The surface this nanobody covers on its target, a response regulatory domain from Bacteria, is a greasy patch of leucine, methionine and valine with acidic residues around it and a lysine near one edge. Domains of this family typically act as switches, controlled by phosphorylation of an aspartate.

Every structure and every binding outcome described here is computed, not measured: the verdicts come from predicted interface scores, and no experiment has tested them.

Target sequence: MQDGKYVIMLIDDDPDFIAAMKMILEANGYIIKEAKSAEEGLKKYKSINPDLILVDLMMEEVDSGTNFVKELKLLGNKAPVFLLSAAGDEMTGNVDYTELGFAGVFQKPIQNERLLNVLKAKLK

Starting nanobody: QVQLQESGGGLVQPGGSLRLSCAASGSTSRIYLMGWYRQDPGKGRELVALISGGILIYYAGSVKGRFTISRDNAKNTVYLEMSSLKPEDTAVYYCNANVAITRSTSQGFWGQGTQVTVSS

Folding the sequences together gives this model.
């Protein structure tokens, strides 16, 4: 929390999506800090000290051996982590994102009201 | 427009090891998630393992600790290192890749499968 506002870290390599999310969330009293990869997000984690993390699954990445949520836990993270995914993902079976350490999943395109309601519920 | 070609299947004794490979070709720059599924005849496909670029790695409970998924982005290839193989691992193993069609939609592509047989 900075200056009485919750801090949200947004990890996404899409600059248009980042710009749109910043407009919405800042207008609703949140501080947004971005990172363009999971590696950058981990490097910035301690300086940002986020209250909630949004991380995009659809990023082009170079380090496939990293488990992002596990690395955050090693850094002492207590903030809920939400995964952003695409409509039409061919993820089959009963992948339990909670077992992987995610607090939930949002499908793109993000519905603003749903996002804001979940943020209010998770951040008190 | 992604083609997936599996290789590395075969016949192995219980306790043995195999390494499956899946090479992706075509419009591969938008692949963000790859994985392995397996299927017995007359049954649905079962998720075995998934890998993304740094966000998640998932294993089904039945293979956790015995199988390792890895990805070589330079070759657009995903691997499944299988060890301590059991007769119940016998199946056709299929590679899957999810490709971003737009920034908010995706499409899955499948390989033709490779047979793994663990004979008792």
């Amino acid at each position: 929390m900075q200056d009485g506002k919750y801090v949200i870290m947004l990890i996404d390599d899409d600059p248009d999506f980042i710009a749109a999310m910043k407009m919405i969330l800042e207008a609703n009293g949140y501080i947004i800090k971005e990172a363009k990869s999971a590696e950058e997000g981990l490097k910035k984690y301690k300086s940002i000290n986020p209250d909630l993390i949004l991380v995009d699954l659809m990023m082009e990445e170079v380090d496939s051996g990293t488990n992002f949520v596990k690395e955050l836990k090693l850094l002492g993270n207590k903030a809920p982590v939400f995964l952003l995914s695409a409509a039409g993902d061919e993820m089959t079976g009963n992948v339990d994102y909670t077992e992987l350490g995610f607090a939930g999943v949002f499908q793109k395109p993000i519905q603003n009201e749903r996002l804001l309601n979940v943020l209010k519920a998770k951040l008190k | 427009q992604v083609q997936l070609q599996e290789s590395g299947g075969g016949l192995v004794q219980p306790g043995g090891s195999l390494r499956l490979s899946c090479a992706a070709s075509g419009s591969t720059s938008r692949i963000y998630l790859m994985g392995w599924y397996r299927q017995d005849p007359g049954k649905g496909r079962e998720l075995v393992a998934l890998i993304s670029g740094g966000i998640l790695i998932y294993y089904a409970g039945s293979v956790k600790g015995r199988f390792t998924i890895s990805r070589d982005n330079a070759k657009n290839t995903v691997y499944l290192e299988m060890s301590s193989l059991k007769p119940e691992d016998t199946a056709v193993y299929y590679c899957n890749a999810n490709v971003a069609i737009t920034r908010s939609t995706s499409q899955g592509f499948w390989g033709q499968g490779t047979q793994v047989t663990v004979s008792s």

Residues are numbered sequentially along each chain, not by an antibody scheme. The starting nanobody is the first reference; a variant replaces it only where the text says so.

## Positions 50, 103 and 106

What happens with L50V + R103H + S106A? In CDR2, L50 only grazes the target's V95. In CDR3, R103 forms a salt bridge with the target's D14, and S106 lies near the target's A86 to D89 without a firm contact.

The variant is expected to help greatly, and it becomes the reference. V50 now touches the target's M91, H103 stays against D14 while its backbone hydrogen-bonds to K108, and A106 pairs backbone to backbone with A87. Nearby, the binder's K64 gains a salt bridge with the target's E99. Perhaps the smaller side chains at 50 and 106 allow a closer fit, though the three mutations are not separated.

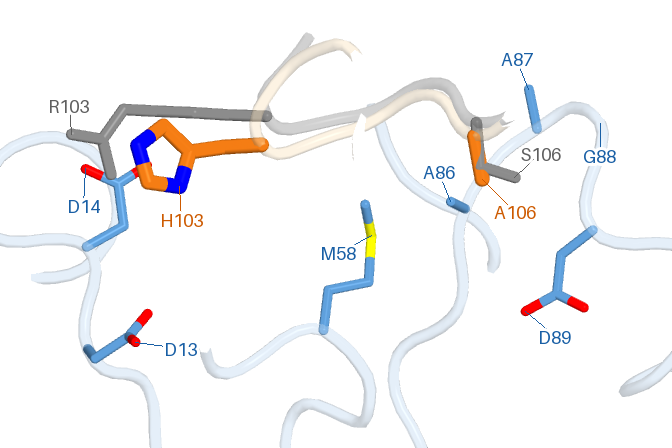
Close-up of R103H and S106A with the target's D13, D14, M58 and A86 to D89; old side chains are gray, new ones orange and target residues blue. Each close-up shows one of several predicted models, with close polar atoms joined by dashes; only those that persist from model to model count as bonds in the text.

## Positions 103 and 106

How does H103R + A106P compare? H103 touches the target's D14 and bonds to K108 through its backbone, and A106 holds its backbone bond with A87, both from CDR3.

This variant is expected to hurt, so the reference stays. R103 gains a salt bridge with the target's D13, and P106 touches M58, A86 and D89, but the backbone bonds from 104 and 106 to A87 are both gone. Proline's backbone has less capacity for hydrogen bonding, which may outweigh the added charge pairing.

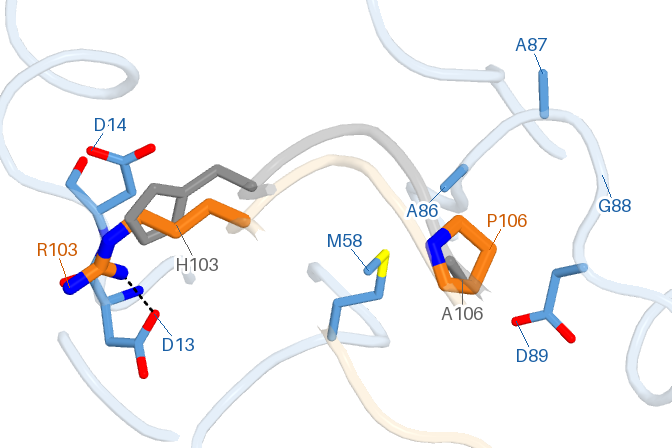
Close-up of H103R and A106P with the target's D13, D14, M58 and A86 to D89.

## Positions 50 and 104

Can larger side chains serve in V50L + S104Y? V50 sits on the target's M91; S104, in CDR3, touches K108 and shares a backbone bond with A87.

Binding is expected to suffer, and the reference is unchanged. L50 still meets M91, and Y104 keeps the old contacts while adding P109. Elsewhere, the binder's L33 loses L57, L56 loses F102 and Y58 loses D96. The extra bulk may disturb these neighbors, but which mutation is responsible stays open.

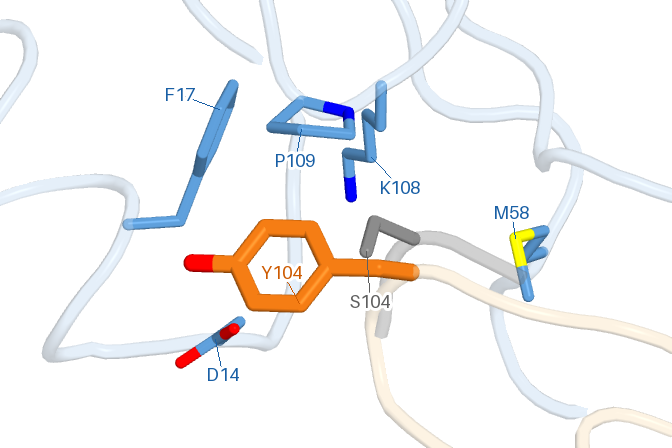
Close-up of S104Y with the target's D14, F17, M58, K108 and P109.

## Positions 33, 54 and 106

How does L33F + G54T + A106P fare? L33, in CDR1, rests on the target's L57 and M91. G54, in CDR2, shares a backbone bond with F68, and A106 does the same with A87.

It is expected to hurt badly, leaving the reference in place. The model finds no reliable way to dock this variant, so there are no new contacts to read. Proline at 106 could again cost the bond to A87, but the other two mutations may matter as much.

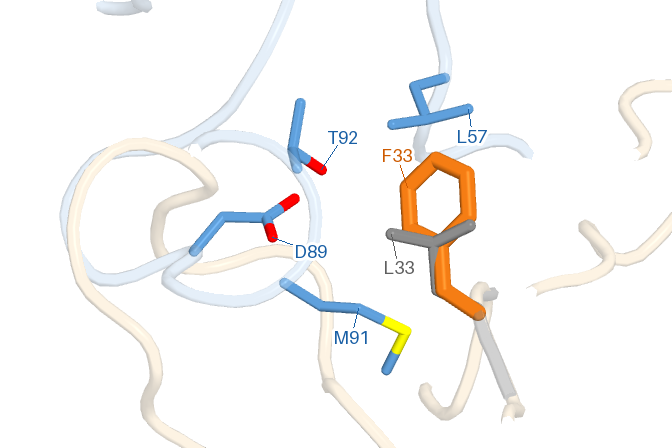
Close-up of L33F, laid onto the earlier design's pose, with the target's L57, D89, M91 and T92.

## Positions 98 and 104

What if N98I + S104Y are made together? N98, in CDR3, hydrogen-bonds to the target's D89 and touches M91; S104 has its K108 contact and its backbone bond with A87.

Little change is expected either way, so the reference is kept. I98 gives up the hydrogen bond but still touches D89 and M91, while Y104 again adds P109. Apolar contact may roughly repay the lost polar one.

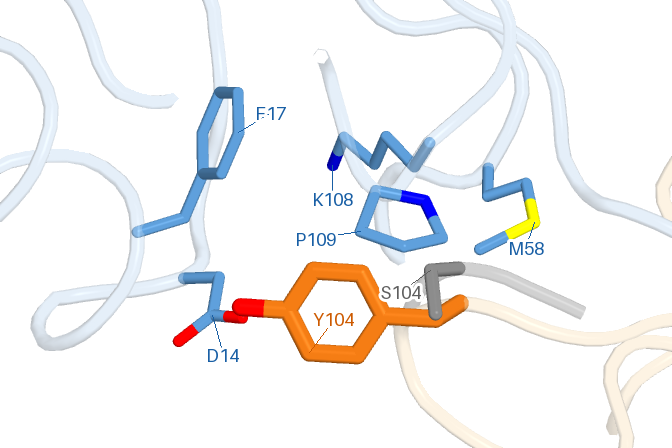
Close-up of S104Y with the target's D14, F17, M58, K108 and P109.

## Positions 53, 58 and 104

Does G53A + Y58N + S104D suit the site? G53 only skirts the target's V62 and D63, Y58 lies across V95, D96 and L100, and S104 sits by K108.

A large loss is expected, and the reference holds. No dependable docked model emerges, so the contacts cannot explain the result. Asparagine is smaller and more polar than tyrosine, which may leave V95 and L100 poorly covered; an acid near K108 is plausible on charge alone, yet does not rescue the variant.

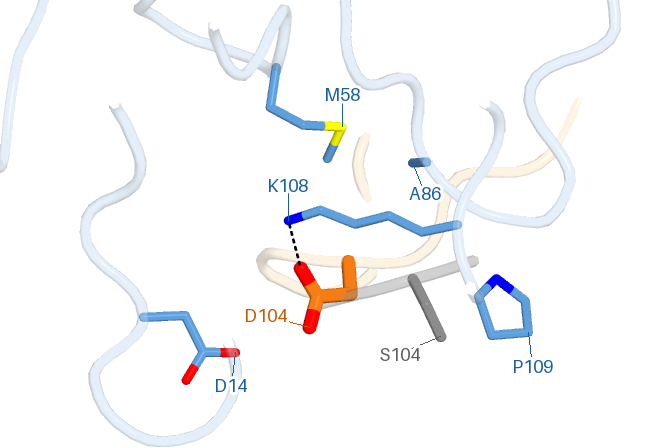
Close-up of S104D with the target's D14, M58, A86, K108 and P109.

## Positions 33 and 53

Is there room for L33F + G53L? L33 touches the target's L57 and M91, and G53 sits close to V62 and D63 without real contact.

The variant is expected to hurt a great deal; the reference remains. F33 keeps both of its partners, but L53 finds only glancing contact with M59 and E60. The binder's L56 swaps L57 for Y97, and N98 trades D89 and M91 for the backbone of E90. Added bulk may be what shifts these neighbors.

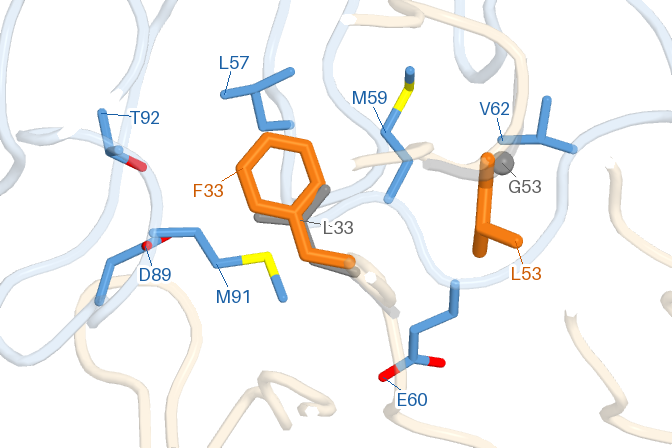
Close-up of L33F and G53L with the target's L57, M59, E60, V62, D89, M91 and T92.

## Positions 32 and 59

Could an acid replace a tyrosine, as in Y32E + Y59W? Y32, in CDR1, covers the target's L57 and M58 and hydrogen-bonds to D89. Y59, at the end of CDR2, has no steady target contact.

Predicted binding falls sharply, and the reference does not move. The docked arrangement is too uncertain to supply new contacts. A negative charge at 32 would probably be repelled by D89, though Y59W may contribute.

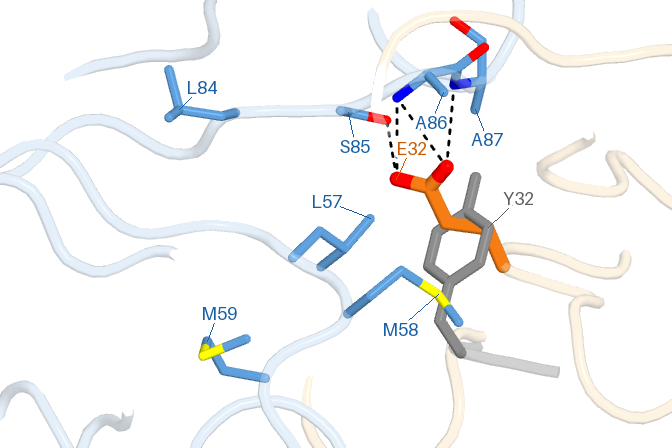
Close-up of Y32E with the target's L57, M58, M59 and L84 to A87.

## Positions 53 and 98

What does G53V + N98H do? G53 lies near the target's V62 and D63, while N98 bonds to D89 and touches M91.

It is expected to hurt, and the reference carries on. H98 preserves the hydrogen bond and both partners, and V53 gains contact with the target's E61. An apolar side chain beside an acid is a poor match, which may be part of the cost.

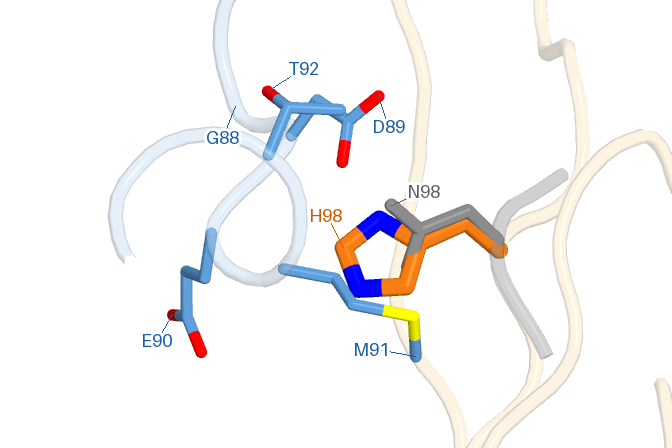
Close-up of N98H with the target's G88 to T92.

## Positions 98 and 105

And N98V + T105P? N98 has its bond to D89 and its contact with M91; T105, in CDR3, only brushes the target's M58, A86 and A87.

The expected harm is large, so the reference is retained. No trustworthy pose is available to compare. Since isoleucine at 98 appears in a variant that holds level, the loss of asparagine alone is an unconvincing cause; proline may stiffen the loop unfavorably.

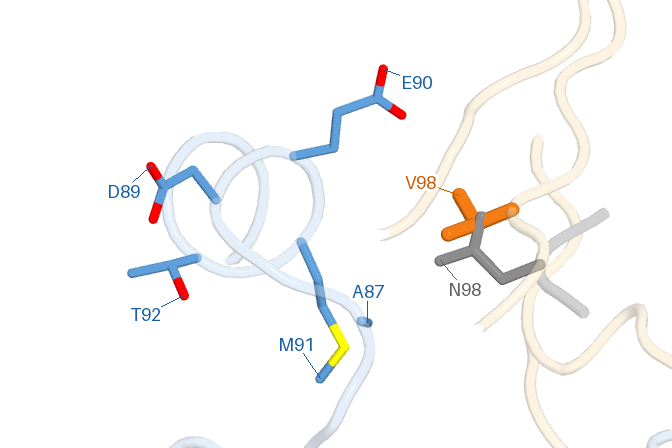
Close-up of N98V with the target's A87 and D89 to T92.

## Positions 30 and 102

Can the site accept R30H + T102W? R30, in CDR1, forms a salt bridge with the target's E60. T102, in CDR3, comes only lightly against M58.

This is expected to hurt severely, and the reference persists. The model does not settle on a clear interface. Histidine carries less positive charge than arginine near neutral pH, so a weaker pairing with E60 is one likely cost; the large tryptophan may be another.

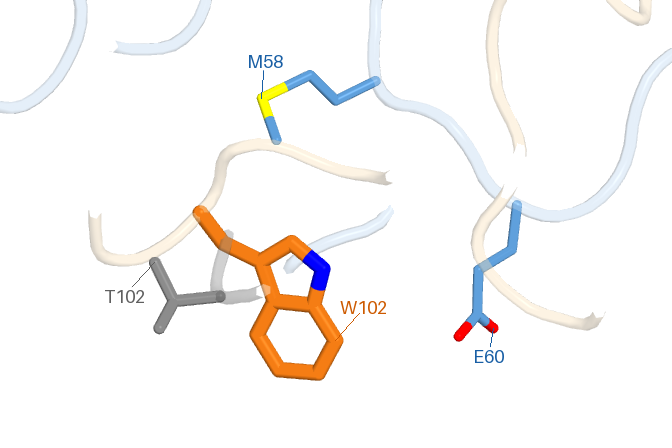
Close-up of T102W, laid onto the earlier design's pose, with the target's M58 and E60.

## Positions 29 and 32

Would a shorter acid do in S29T + Y32D? S29 barely reaches the target's E60, while Y32 covers L57 and M58 and bonds to D89.

A heavy loss is expected, with no change of reference. Neither T29 nor D32 has a steady contact with the target. As with glutamate at 32, repulsion from D89 is a reasonable inference, and here the tyrosine's contacts are visibly lost.

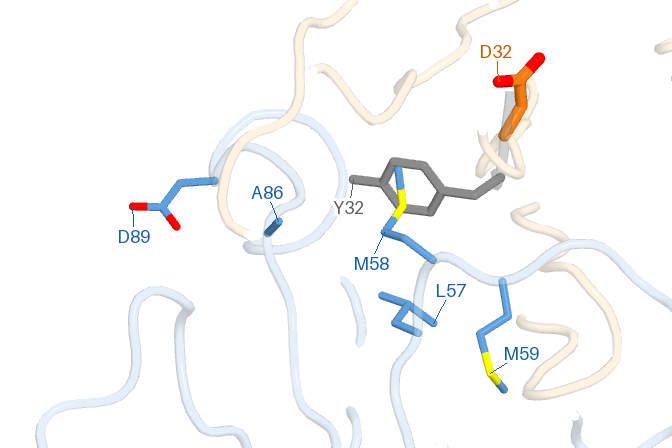
Close-up of Y32D with the target's L57, M58, M59, A86 and D89.

## Positions 57 and 106

What does I57Y + A106S bring? I57, in CDR2, makes slight contact with the target's N67 and L100, and A106 holds its backbone bond with A87.

The variant is expected to hurt, so it is not carried forward. Y57 touches T66 and N67 and hydrogen-bonds to the backbone of T66, and S106 keeps the A87 bond. However, the binder's L56 loses L100 and F102, gaining V95. That loss of apolar contact may outweigh the new polar one.

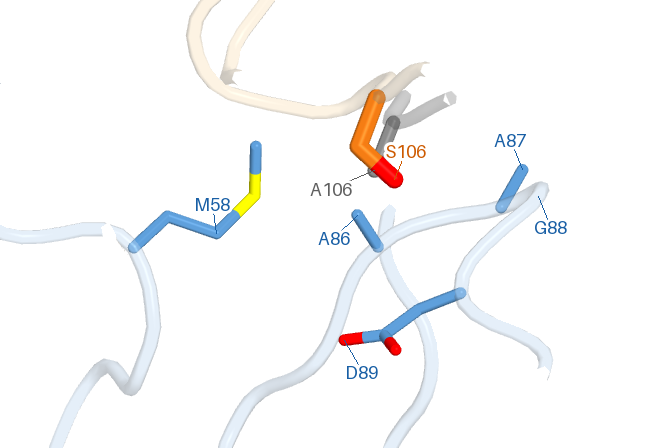
Close-up of A106S with the target's M58 and A86 to D89.

## Positions 96 and 98

Can CDR3 be trimmed with N96S + N98A? N96 touches the target's M91; N98 touches it too and bonds to D89.

The pair is expected to help and becomes the reference. S96 stays on M91, while A98 touches only D89. Y32 also loses its bond to D89, yet V50 gains V95 and I55 gains backbone bonds with the target's F68 and V69. Smaller side chains may let the binder settle closer, though neither mutation is tested alone.

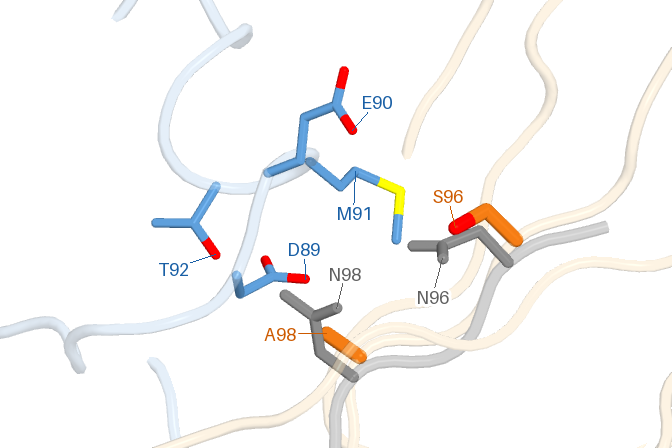
Close-up of N98A and N96S with the target's D89 to T92.

## Positions 59 and 100

What follows from Y59H + A100V? Y59 makes faint contact with the target's E99, and A100, in CDR3, with M58.

A large drop is expected, and the reference stands. H59 has no steady contact, whereas V100 touches M58 more firmly. Y32 regains its bond to D89, but the binder's L47 and V50 both lose V95. Thinner apolar cover there may contribute.

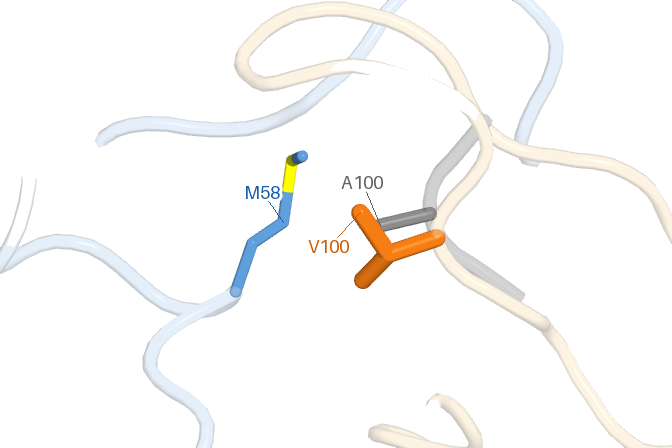
Close-up of A100V with the target's M58.

## Positions 54 and 104

What does G54Q + S104I change? G54 offers only its backbone bond to the target's F68; S104 touches K108 and pairs with A87 through its backbone.

The variant is expected to help, and it becomes the reference. Q54 keeps the F68 bond, while its side chain hydrogen-bonds to the backbone of A38 and E60 and touches A38, M59 and V62. I104 retains both earlier contacts. A long polar side chain can reach partners that glycine cannot, a likely part of the gain.

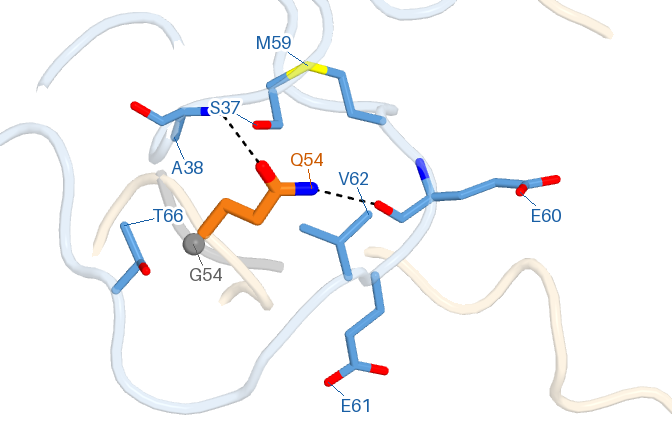
Close-up of G54Q with the target's S37, A38, M59 to V62 and T66.

## What this target wants from a binder

The last reference is the best design overall, predicted to bind far better than the start.

Final nanobody: QVQLQESGGGLVQPGGSLRLSCAASGSTSRIYLMGWYRQDPGKGRELVAVISGQILIYYAGSVKGRFTISRDNAKNTVYLEMSSLKPEDTAVYYCSAAVAITHITAQGFWGQGTQVTVSS

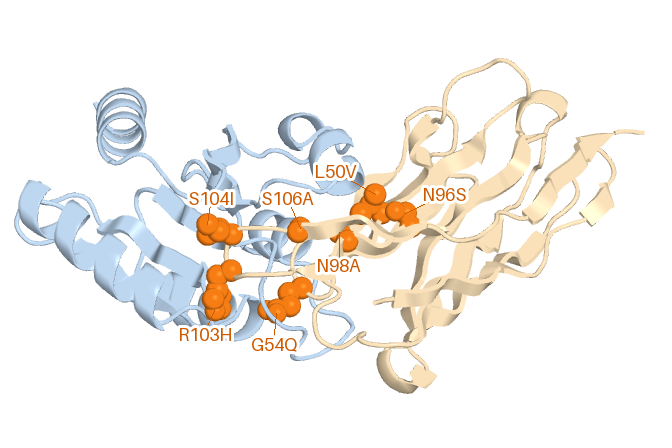
The whole final complex, with the target pale blue, the binder pale orange and the side chains that differ from the start as orange spheres.

Which positions carry the interface? The predictions favor an apolar core: L33, V50, L56 and Y58 against the target's L57, M91, V95 and L100. Phenylalanine at 33 appears only in variants with large losses, and restoring leucine at 50 comes with a loss, always beside other mutations.

What belongs around that core? Y32 is favored over an acid, since both acidic replacements accompany heavy losses near D89. R30, K64 and R71 suit the acidic E60, E99 and E61. Q54 gives a long polar reach, while neighboring G53 is best left alone: alanine, valine and leucine there all come with losses.

And CDR3? Serine at 96 and alanine at 98 are favored as a pair, and histidine at 103 is favored over arginine beside D14, though never tested alone. A106 keeps the backbone bond to A87; proline there is best avoided, and serine keeps the bond but shows no benefit. Position 104 seems to tolerate tyrosine or isoleucine better than aspartate, as far as combined mutations can show. Proline at 105, tryptophan at 102 and changes at Y59 also look risky, though none is tested alone.